# Varying a minibinder against a Pvc16 N-terminal domain-containing protein

The target is a bacterial Pvc16 N-terminal domain-containing protein.

Target sequence: MYQSVLATSKTLQHYLETQIVADPFLGGSGPGAGPFTARGMKVSLRTPKEMETLEEGLSLWLYRVVVDDQSLNDPPRWISATQMQDRPLPLRLHYLVTPLTSRDNDGDPETEQYLLGKVLQLFHSKPCFRGADLREQLTGTDTQLTVRLETMGLEEITRVWDALEGSYQLSVSYEVSTVHIDSGLQPVAGRRVKVALPEYGVIARDEAGSAA

Starting binder: GGPRGRRLSARERRREQRERQRAIIKGALKEMVAVFQRAEREGTLSEAEIQDYKAQLMEQLQLMAGALNLAEFEAARREAYRILDRFERAIDS

Predicted structure:
């Protein structure tokens, strides 16, 4: 389903935000709360540039979508005893996670490094999201998301930060696989082959449900 | 500041230093990419050599971006430009 892309982002956003708020050093509640809570920080899906003057915390920005070409040519699959559906489009999603504490132009680079370290810890501790972890339209599905830390190359850094019209900031990049997008085509009946003898076979045409 | 160019507060000084550092990082990144593109055009270095220089530059870029104070920032900046000089000389040899 096409909602899977945003639902993936919301799943990661929810995990990071709830875990950081629960962290005794960064989060908490009341007068002794750490900087994430005390400064009203959030995990935002905005780009780092958009967040710069609007919010503080972490930018969780989906900056690249790549087709998983290892499964791109797989055949249609059976969804019931008599029905076939085209393979879903398998995607890998690339996120750039950037800590930002400069909303009022008075940055806090120590807190930024604490936030970055916490993100690294959280995804290292939980690299897989499924079942109750899933949010939005992924809830109740058999989706399994795997989060992998990756290195962003110099050329990719340049393209990303030039497109943002901003200066490079310390950040980490994650790949999330596999996110599926359905074709949007209706399932079609599986074709059955009949052979009429001594004639050569008559292939009975299964009902075609190709209406969009 | 007003007409006399008043002294900056501690907060204002930190903001201006952060802005200067961000501008320096942006310029350094552009220079790094230009040298990498030149390395690809000249073809005098192996892919492994180019990737090694790229990794060294990435490390210094990250050290500049994550620096907690001016001394750390300047050390990483200096090393980044030293690596760039070596990279350019290697392309030319």

All structures and outcomes here are computed predictions, untested by experiment.

## Trial 1

In the starting binder, the first parent, R11 forms a salt bridge with target D106, R15 grazes target N105 and D106, and I25 rests on target Y168. What do R11E, R15K and I25A do together?

Prediction: Computed binding goes down, and the parent stays. No reliable bound arrangement emerges. Glutamate may repel target D106, while alanine probably covers less of the tyrosine ring.

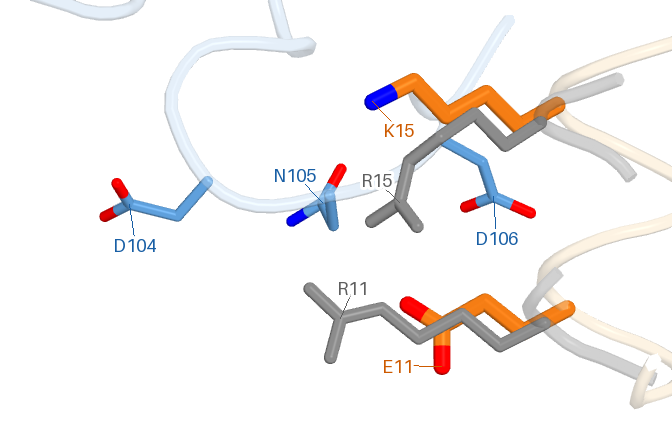
R15K and R11E near target D104, N105 and D106, with old side chains gray, new ones orange and target residues blue. Here and below, any dashes link polar atoms that lie close in one sampled model; only those that persist from model to model count as bonds in the text.

## Trial 2

Binder R15 skims target N105 and D106, while binder loop residue L68 lies against target P109 and E110. What follows from R15Y and L68I?

Prediction: The pair is predicted to diminish binding and is dropped. The binder's placement becomes uncertain, so a poor fit for the ring or the earlier-branching isoleucine is only a guess.

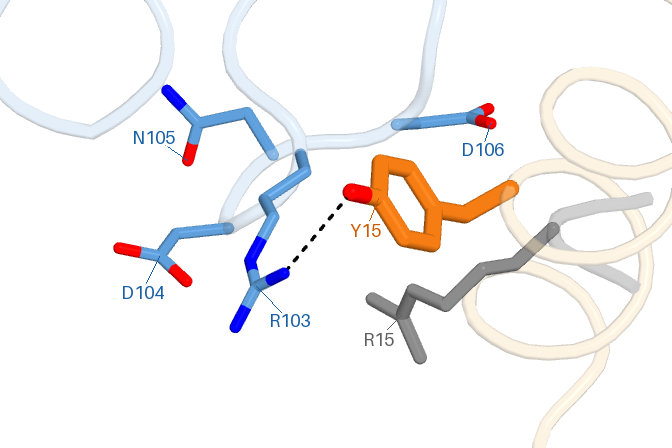
R15Y beside target residues R103 through D106.

## Trial 3

Binder R22 pairs with target E52 and hydrogen-bonds to target S167 and Q169. Binder A65, in helix 2, sits against target Y168 and L170. How do R22K and A65E fare?

Prediction: Computed binding falls, leaving the parent in place. The complex has no dependable geometry. Lysine may miss arginine's hydrogen bonds, and burying glutamate against nonpolar side chains is probably costly.

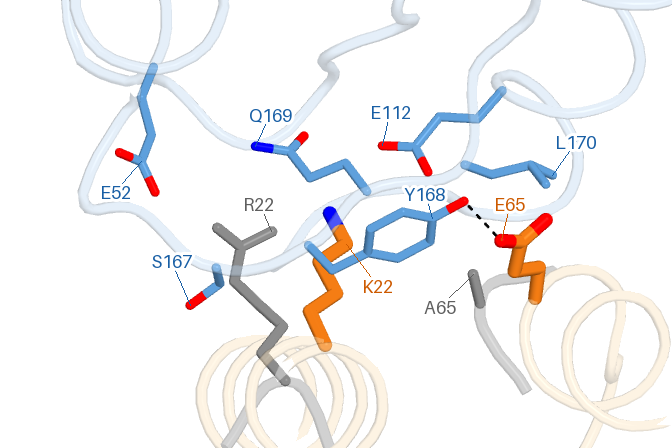
R22K and A65E with target E52 and S167 through L170.

## Trial 4

Binder M58 contacts target L154 and I157, the binder's G66 backbone hydrogen-bonds to target Q113, and binder L68 meets target P109 and E110. What happens with M58V, G66H and L68V?

Prediction: These changes are predicted to diminish binding, and none is kept. The binder cannot be placed with confidence. The valines may fall short, or histidine may crowd the backbone's approach.

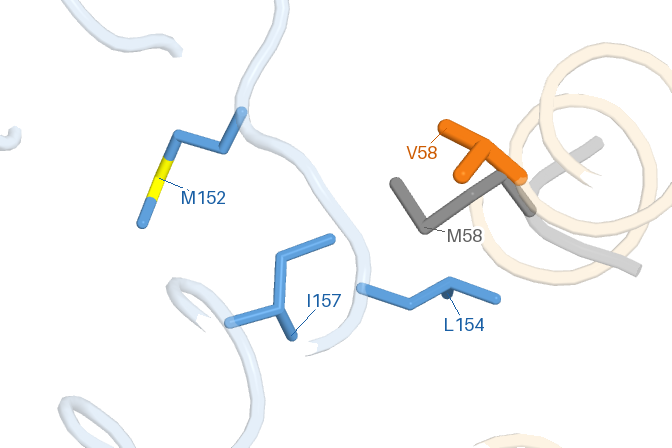
M58V near target M152, L154 and I157.

## Trial 5

Binder R22 engages target E52, S167 and Q169, and binder Q62 leans on target L170. What is the effect of R22Q with Q62F?

Prediction: Computed binding goes down, so the parent stands. No clear binding mode remains. Glutamine cannot form a salt bridge, though the bulky phenylalanine could equally be responsible.

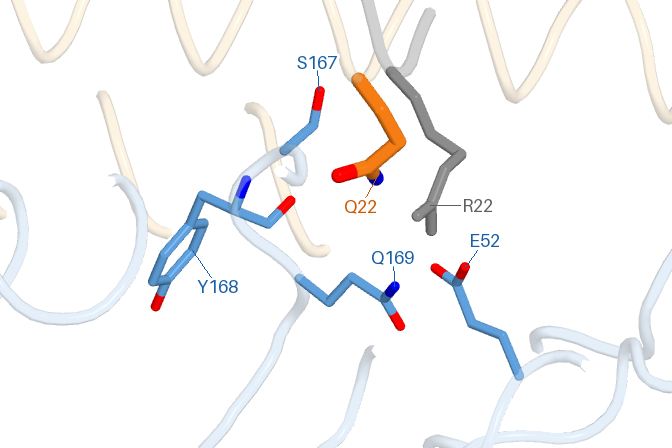
R22Q with target E52, S167, Y168 and Q169.

## Trial 6

In binder helix 1, F36 lies against target E155, and E40 has no lasting target contact. What do F36L and E40K do?

Prediction: They are predicted to boost binding, and this variant becomes the parent. Binder L36 still touches target E155, and binder K40 adds a salt bridge to it, although binder L29 leaves target L154. Turning a negative charge positive near this glutamate plausibly helps, but neither change is tested alone.

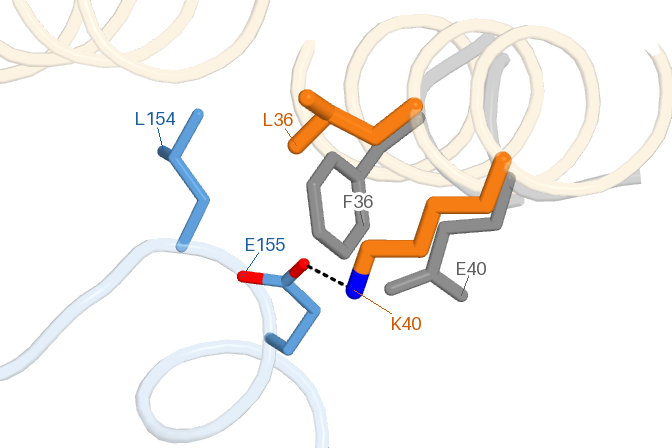
F36L and E40K beside target L154 and E155.

## Trial 7

Binder G27 makes no steady target contact, while binder M58 now touches target G153, L154 and I157. How do G27V and M58L fare?

Prediction: Computed binding goes up, and both changes carry forward. Binder V27 stays off the target and L58 touches only target L154, so the contacts do not explain the gain. Replacing flexible glycine may steady helix 1.

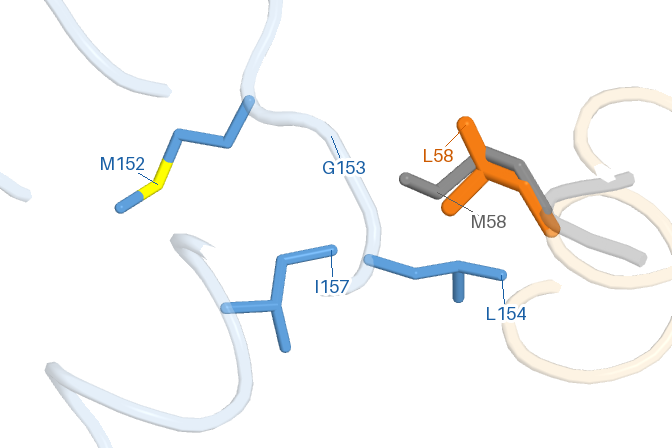
M58L near target M152, G153, L154 and I157.

## Trial 8

Binder K54 rests on target L154 and forms a salt bridge with target E155. In binder helix 3, E72 and R78 lack stable target contacts. What follows from K54E, E72A and R78A?

Prediction: Computed binding goes up sharply, and all three enter the parent. Binder E54 still rests on target L154 and now hydrogen-bonds to its backbone. Target E155 gains packing from binder V33 and a hydrogen bond from binder Q37. Glutamate may suit an exposed backbone amide near the start of the target helix, though the alanines could also contribute.

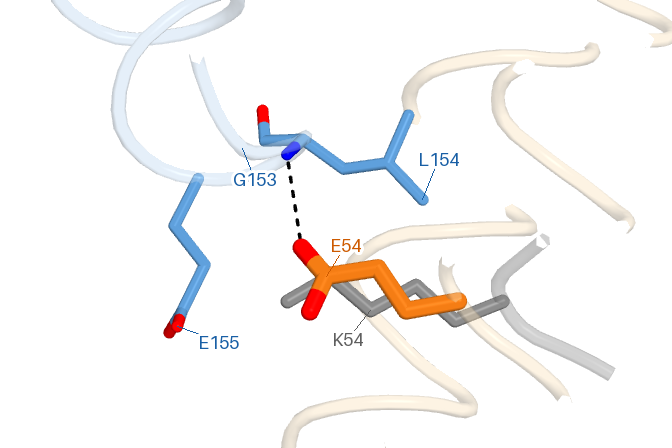
K54E beside target G153, L154 and E155.

## Trial 9

Neither A28 nor E47 of the binder touches the target consistently. What do A28V and E47R do?

Prediction: Computed binding is about the same, and the parent is retained. Both positions remain outside the interface, which probably explains the tolerance. Binder R18 trades packing on target D106 for a salt bridge with target E112.

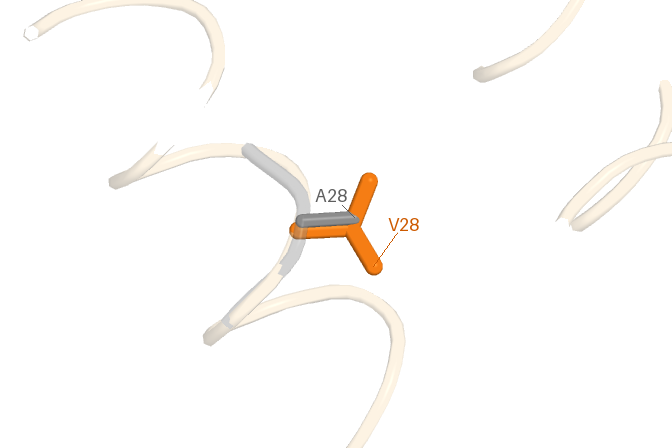
A28V, with no target residue close enough to draw.

## Trial 10

Binder L36 touches target E155, and binder L61 sits against target I157 and Y168. What happens with L36K and L61Y?

Prediction: The pair is predicted to diminish binding and is set aside. Binder K36 forms a salt bridge with target E155, but binder K40 loses its own, and binder E54 lies near that like charge. Binder Y61 keeps target I157 and hydrogen-bonds to target W161, while target Y168 shifts from binder positions 61 and 65 to K26 and L29. The new contacts seem to displace more useful ones.

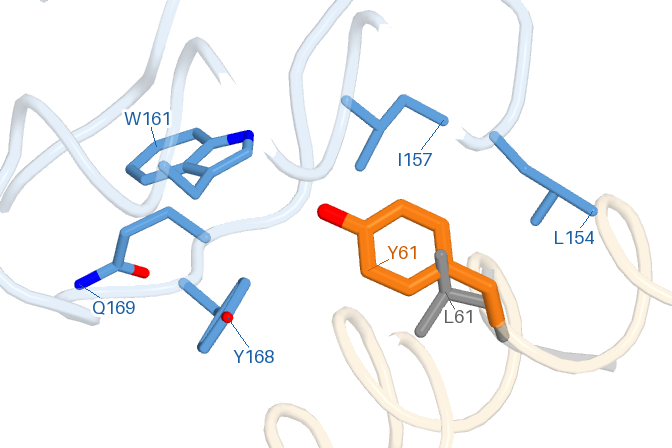
L61Y among target L154, I157, W161 and Y168.

## Trial 11

Binder E54 hydrogen-bonds to the backbone of target L154, and binder L61 contacts target I157 and Y168. How do E54R and L61M fare?

Prediction: Computed binding drops steeply, and the parent stays. Binder M61 keeps both partners. Binder R54 forms a salt bridge with target E155, but the backbone bond disappears, as does binder Q37's hydrogen bond. Together with trial 8, this suggests that those hydrogen bonds outweigh a charge pair at position 54.

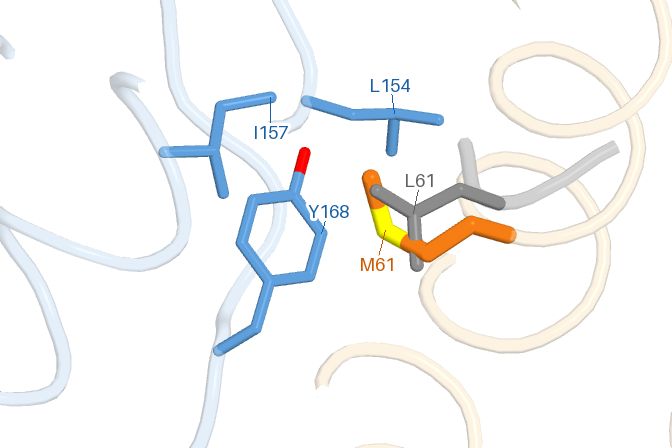
L61M with target L154, I157 and Y168.

## Trial 12

Binder R15 forms a salt bridge with target D106, whose backbone hydrogen-bonds to binder R18. Binder L29 rests on target T158. What is the effect of R15V, R18H and L29Y?

Prediction: Computed binding goes down, and the changes are discarded. Binder V15 only grazes target D106, and binder H18 disengages. Binder Y29 keeps target T158 and reaches target G166, S167 and Y168, while binder I25 loses Y168. Either the lost polar contacts or the intruding ring could account for the decline.

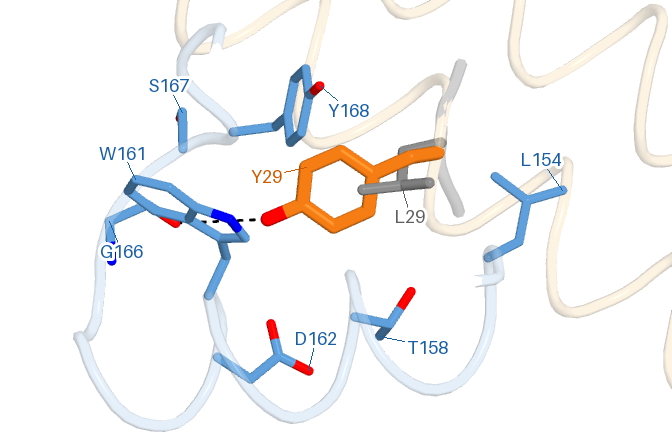
L29Y near target T158, G166, S167 and Y168.

## Trial 13

Binder R11 bonds to the backbone of target D104 and pairs with target D106, which binder R18 also holds. What do R11Y and R18F do?

Prediction: Computed binding holds about level, so the parent remains. Binder Y11 lies against target D106, binder F18 meets target R103, and binder R15 gains a salt bridge with target D104. This target loop appears to accept alternative contacts.

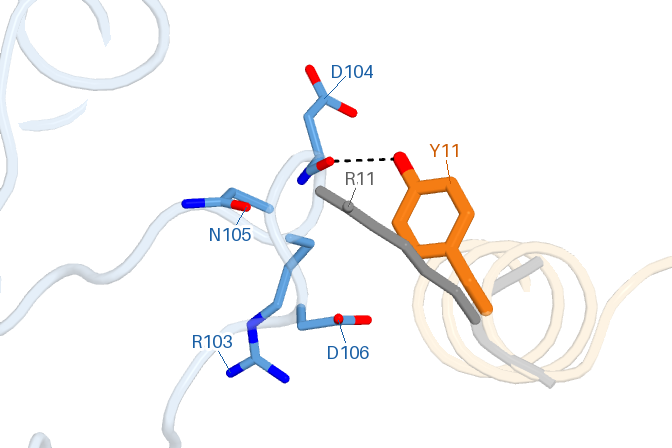
R11Y beside target residues R103 through D106.

## Trial 14

Binder E16 has no persistent target contact, and binder Q37 hydrogen-bonds to target E155. What follows from E16L and Q37R?

Prediction: Predicted binding is essentially unchanged, and neither is adopted. Binder L16 stays clear of the target. Binder R37 forms a salt bridge with target E155 but also approaches target R159, so attraction and repulsion may cancel.

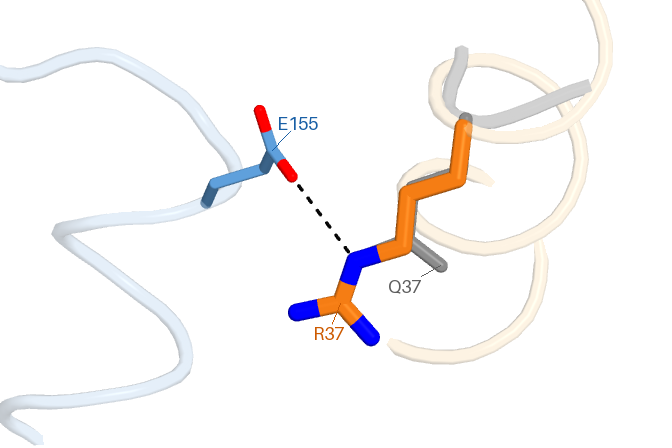
Q37R beside target E155.

## Trial 15

Binder L29 touches target T158, and binder V33 sits against target L154 and E155. How do L29M and V33L fare?

Prediction: They are predicted to diminish binding greatly, and the parent stands. Binder M29 extends to target W161, and binder L33 exchanges target L154 for T158. Binder L58 also leaves target L154, and binder R18 and Q37 lose hydrogen bonds. Despite new contacts elsewhere, the longer side chains may push the helices out of position.

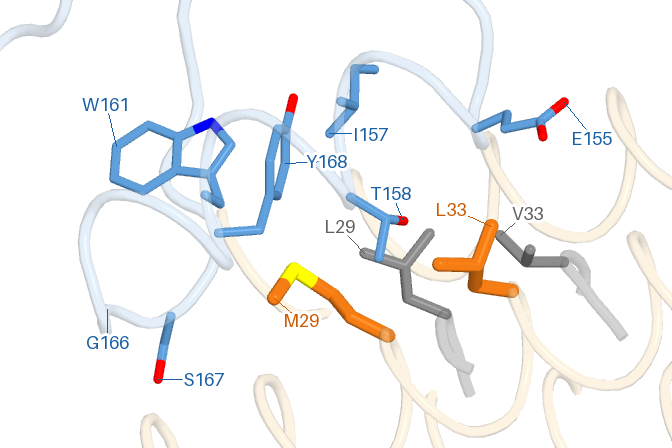
L29M and V33L near target E155, T158 and W161.

## Trial 16

Binder R18 hydrogen-bonds to the backbone of target D106, and binder L58 contacts target L154. What happens with R18T and L58I?

Prediction: There is little difference in computed binding, and the parent is kept. Binder T18 only brushes target D106. Binder I58 covers target G153 and L154, and binder L36 also reaches that leucine. Binder R18 may be dispensable, or the added packing may offset its loss.

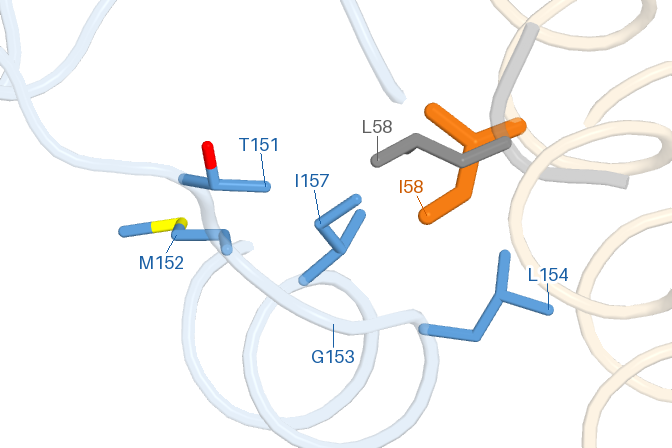
L58I near target G153, L154 and I157.

## Trial 17

Binder E12 skims target D106, and binder M32 lies against target L154. What do E12H and M32I do?

Prediction: Computed binding goes far down, so both are dropped. Binder H12 has no steady target contact, and binder I32 scarcely reaches target L154. Binder L57 loses that leucine too, and binder R11 loses its salt bridge with target D106. Methionine's reach may matter, though E12H could share the blame.

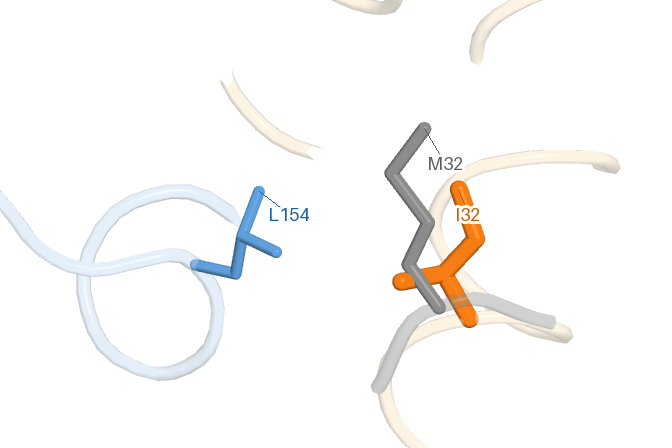
M32I beside target L154.

## Trial 18

Binder Q37 hydrogen-bonds to target E155, binder A65 meets target Y168 and L170, and binder L68 rests on target P109 and E110. What is the effect of Q37K, A65F and L68Y?

Prediction: The set is predicted to diminish binding severely and is not kept. Binder K37 touches target E155 without the hydrogen bond. Binder F65 spreads onto target W161 and Q169, binder Y68 trades target P109 for Q113, and binder I25 and L61 both lose target Y168. The added rings probably disrupt the existing packing.

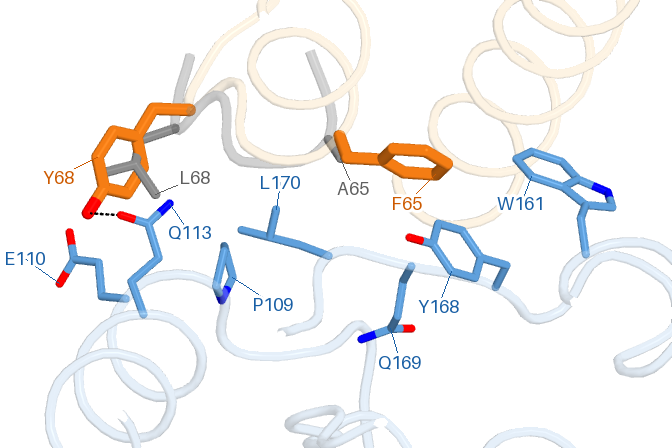
A65F and L68Y with target P109, E110, Q113, W161 and Y168 through L170.

## What the target wants from a binder

The best design is the trial 8 variant, carrying G27V, F36L, E40K, K54E, M58L, E72A and R78A. Its predicted binding is far better than the starting binder's, and its interface is modelled with confidence.

Final binder: GGPRGRRLSARERRREQRERQRAIIKVALKEMVAVLQRAKREGTLSEAEIQDYEAQLLEQLQLMAGALNLAAFEAARAEAYRILDRFERAIDS

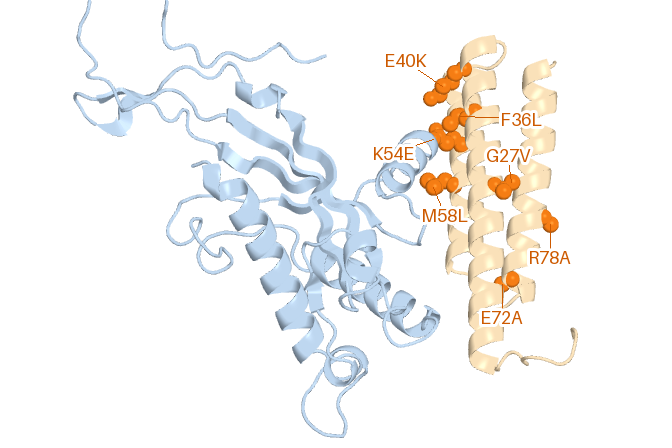
The final complex, with the target pale blue, the binder pale orange and side chains that differ from the start as orange spheres.

Because every trial combines changes, preferences at single positions are inferences. The predictions favor a closely fitted nonpolar core. Binder M32, V33, L57 and L58 surround target L154, binder L29 meets target T158, and binder I25, L61 and the small A65 hold target Y168. At the edge, they favor keeping binder G66 by target Q113 and binder L68 on target P109 and E110.

Among polar contacts, they favor glutamate at binder position 54 for the backbone of target L154, with binder Q37 and K40 serving target E155. Binder arginines 11, 15 and 18 suit the acidic loop around target D106, although 11 and 18 tolerate some replacements. Binder R22, beside target S167, seems worth keeping.

The predictions argue against a positive charge at binder position 54, longer side chains at 29 and 33, a shorter branched one at 32, a ring at 61, and bulk or charge at 65. They favor added contacts only where the packing around target L154 and Y168 survives.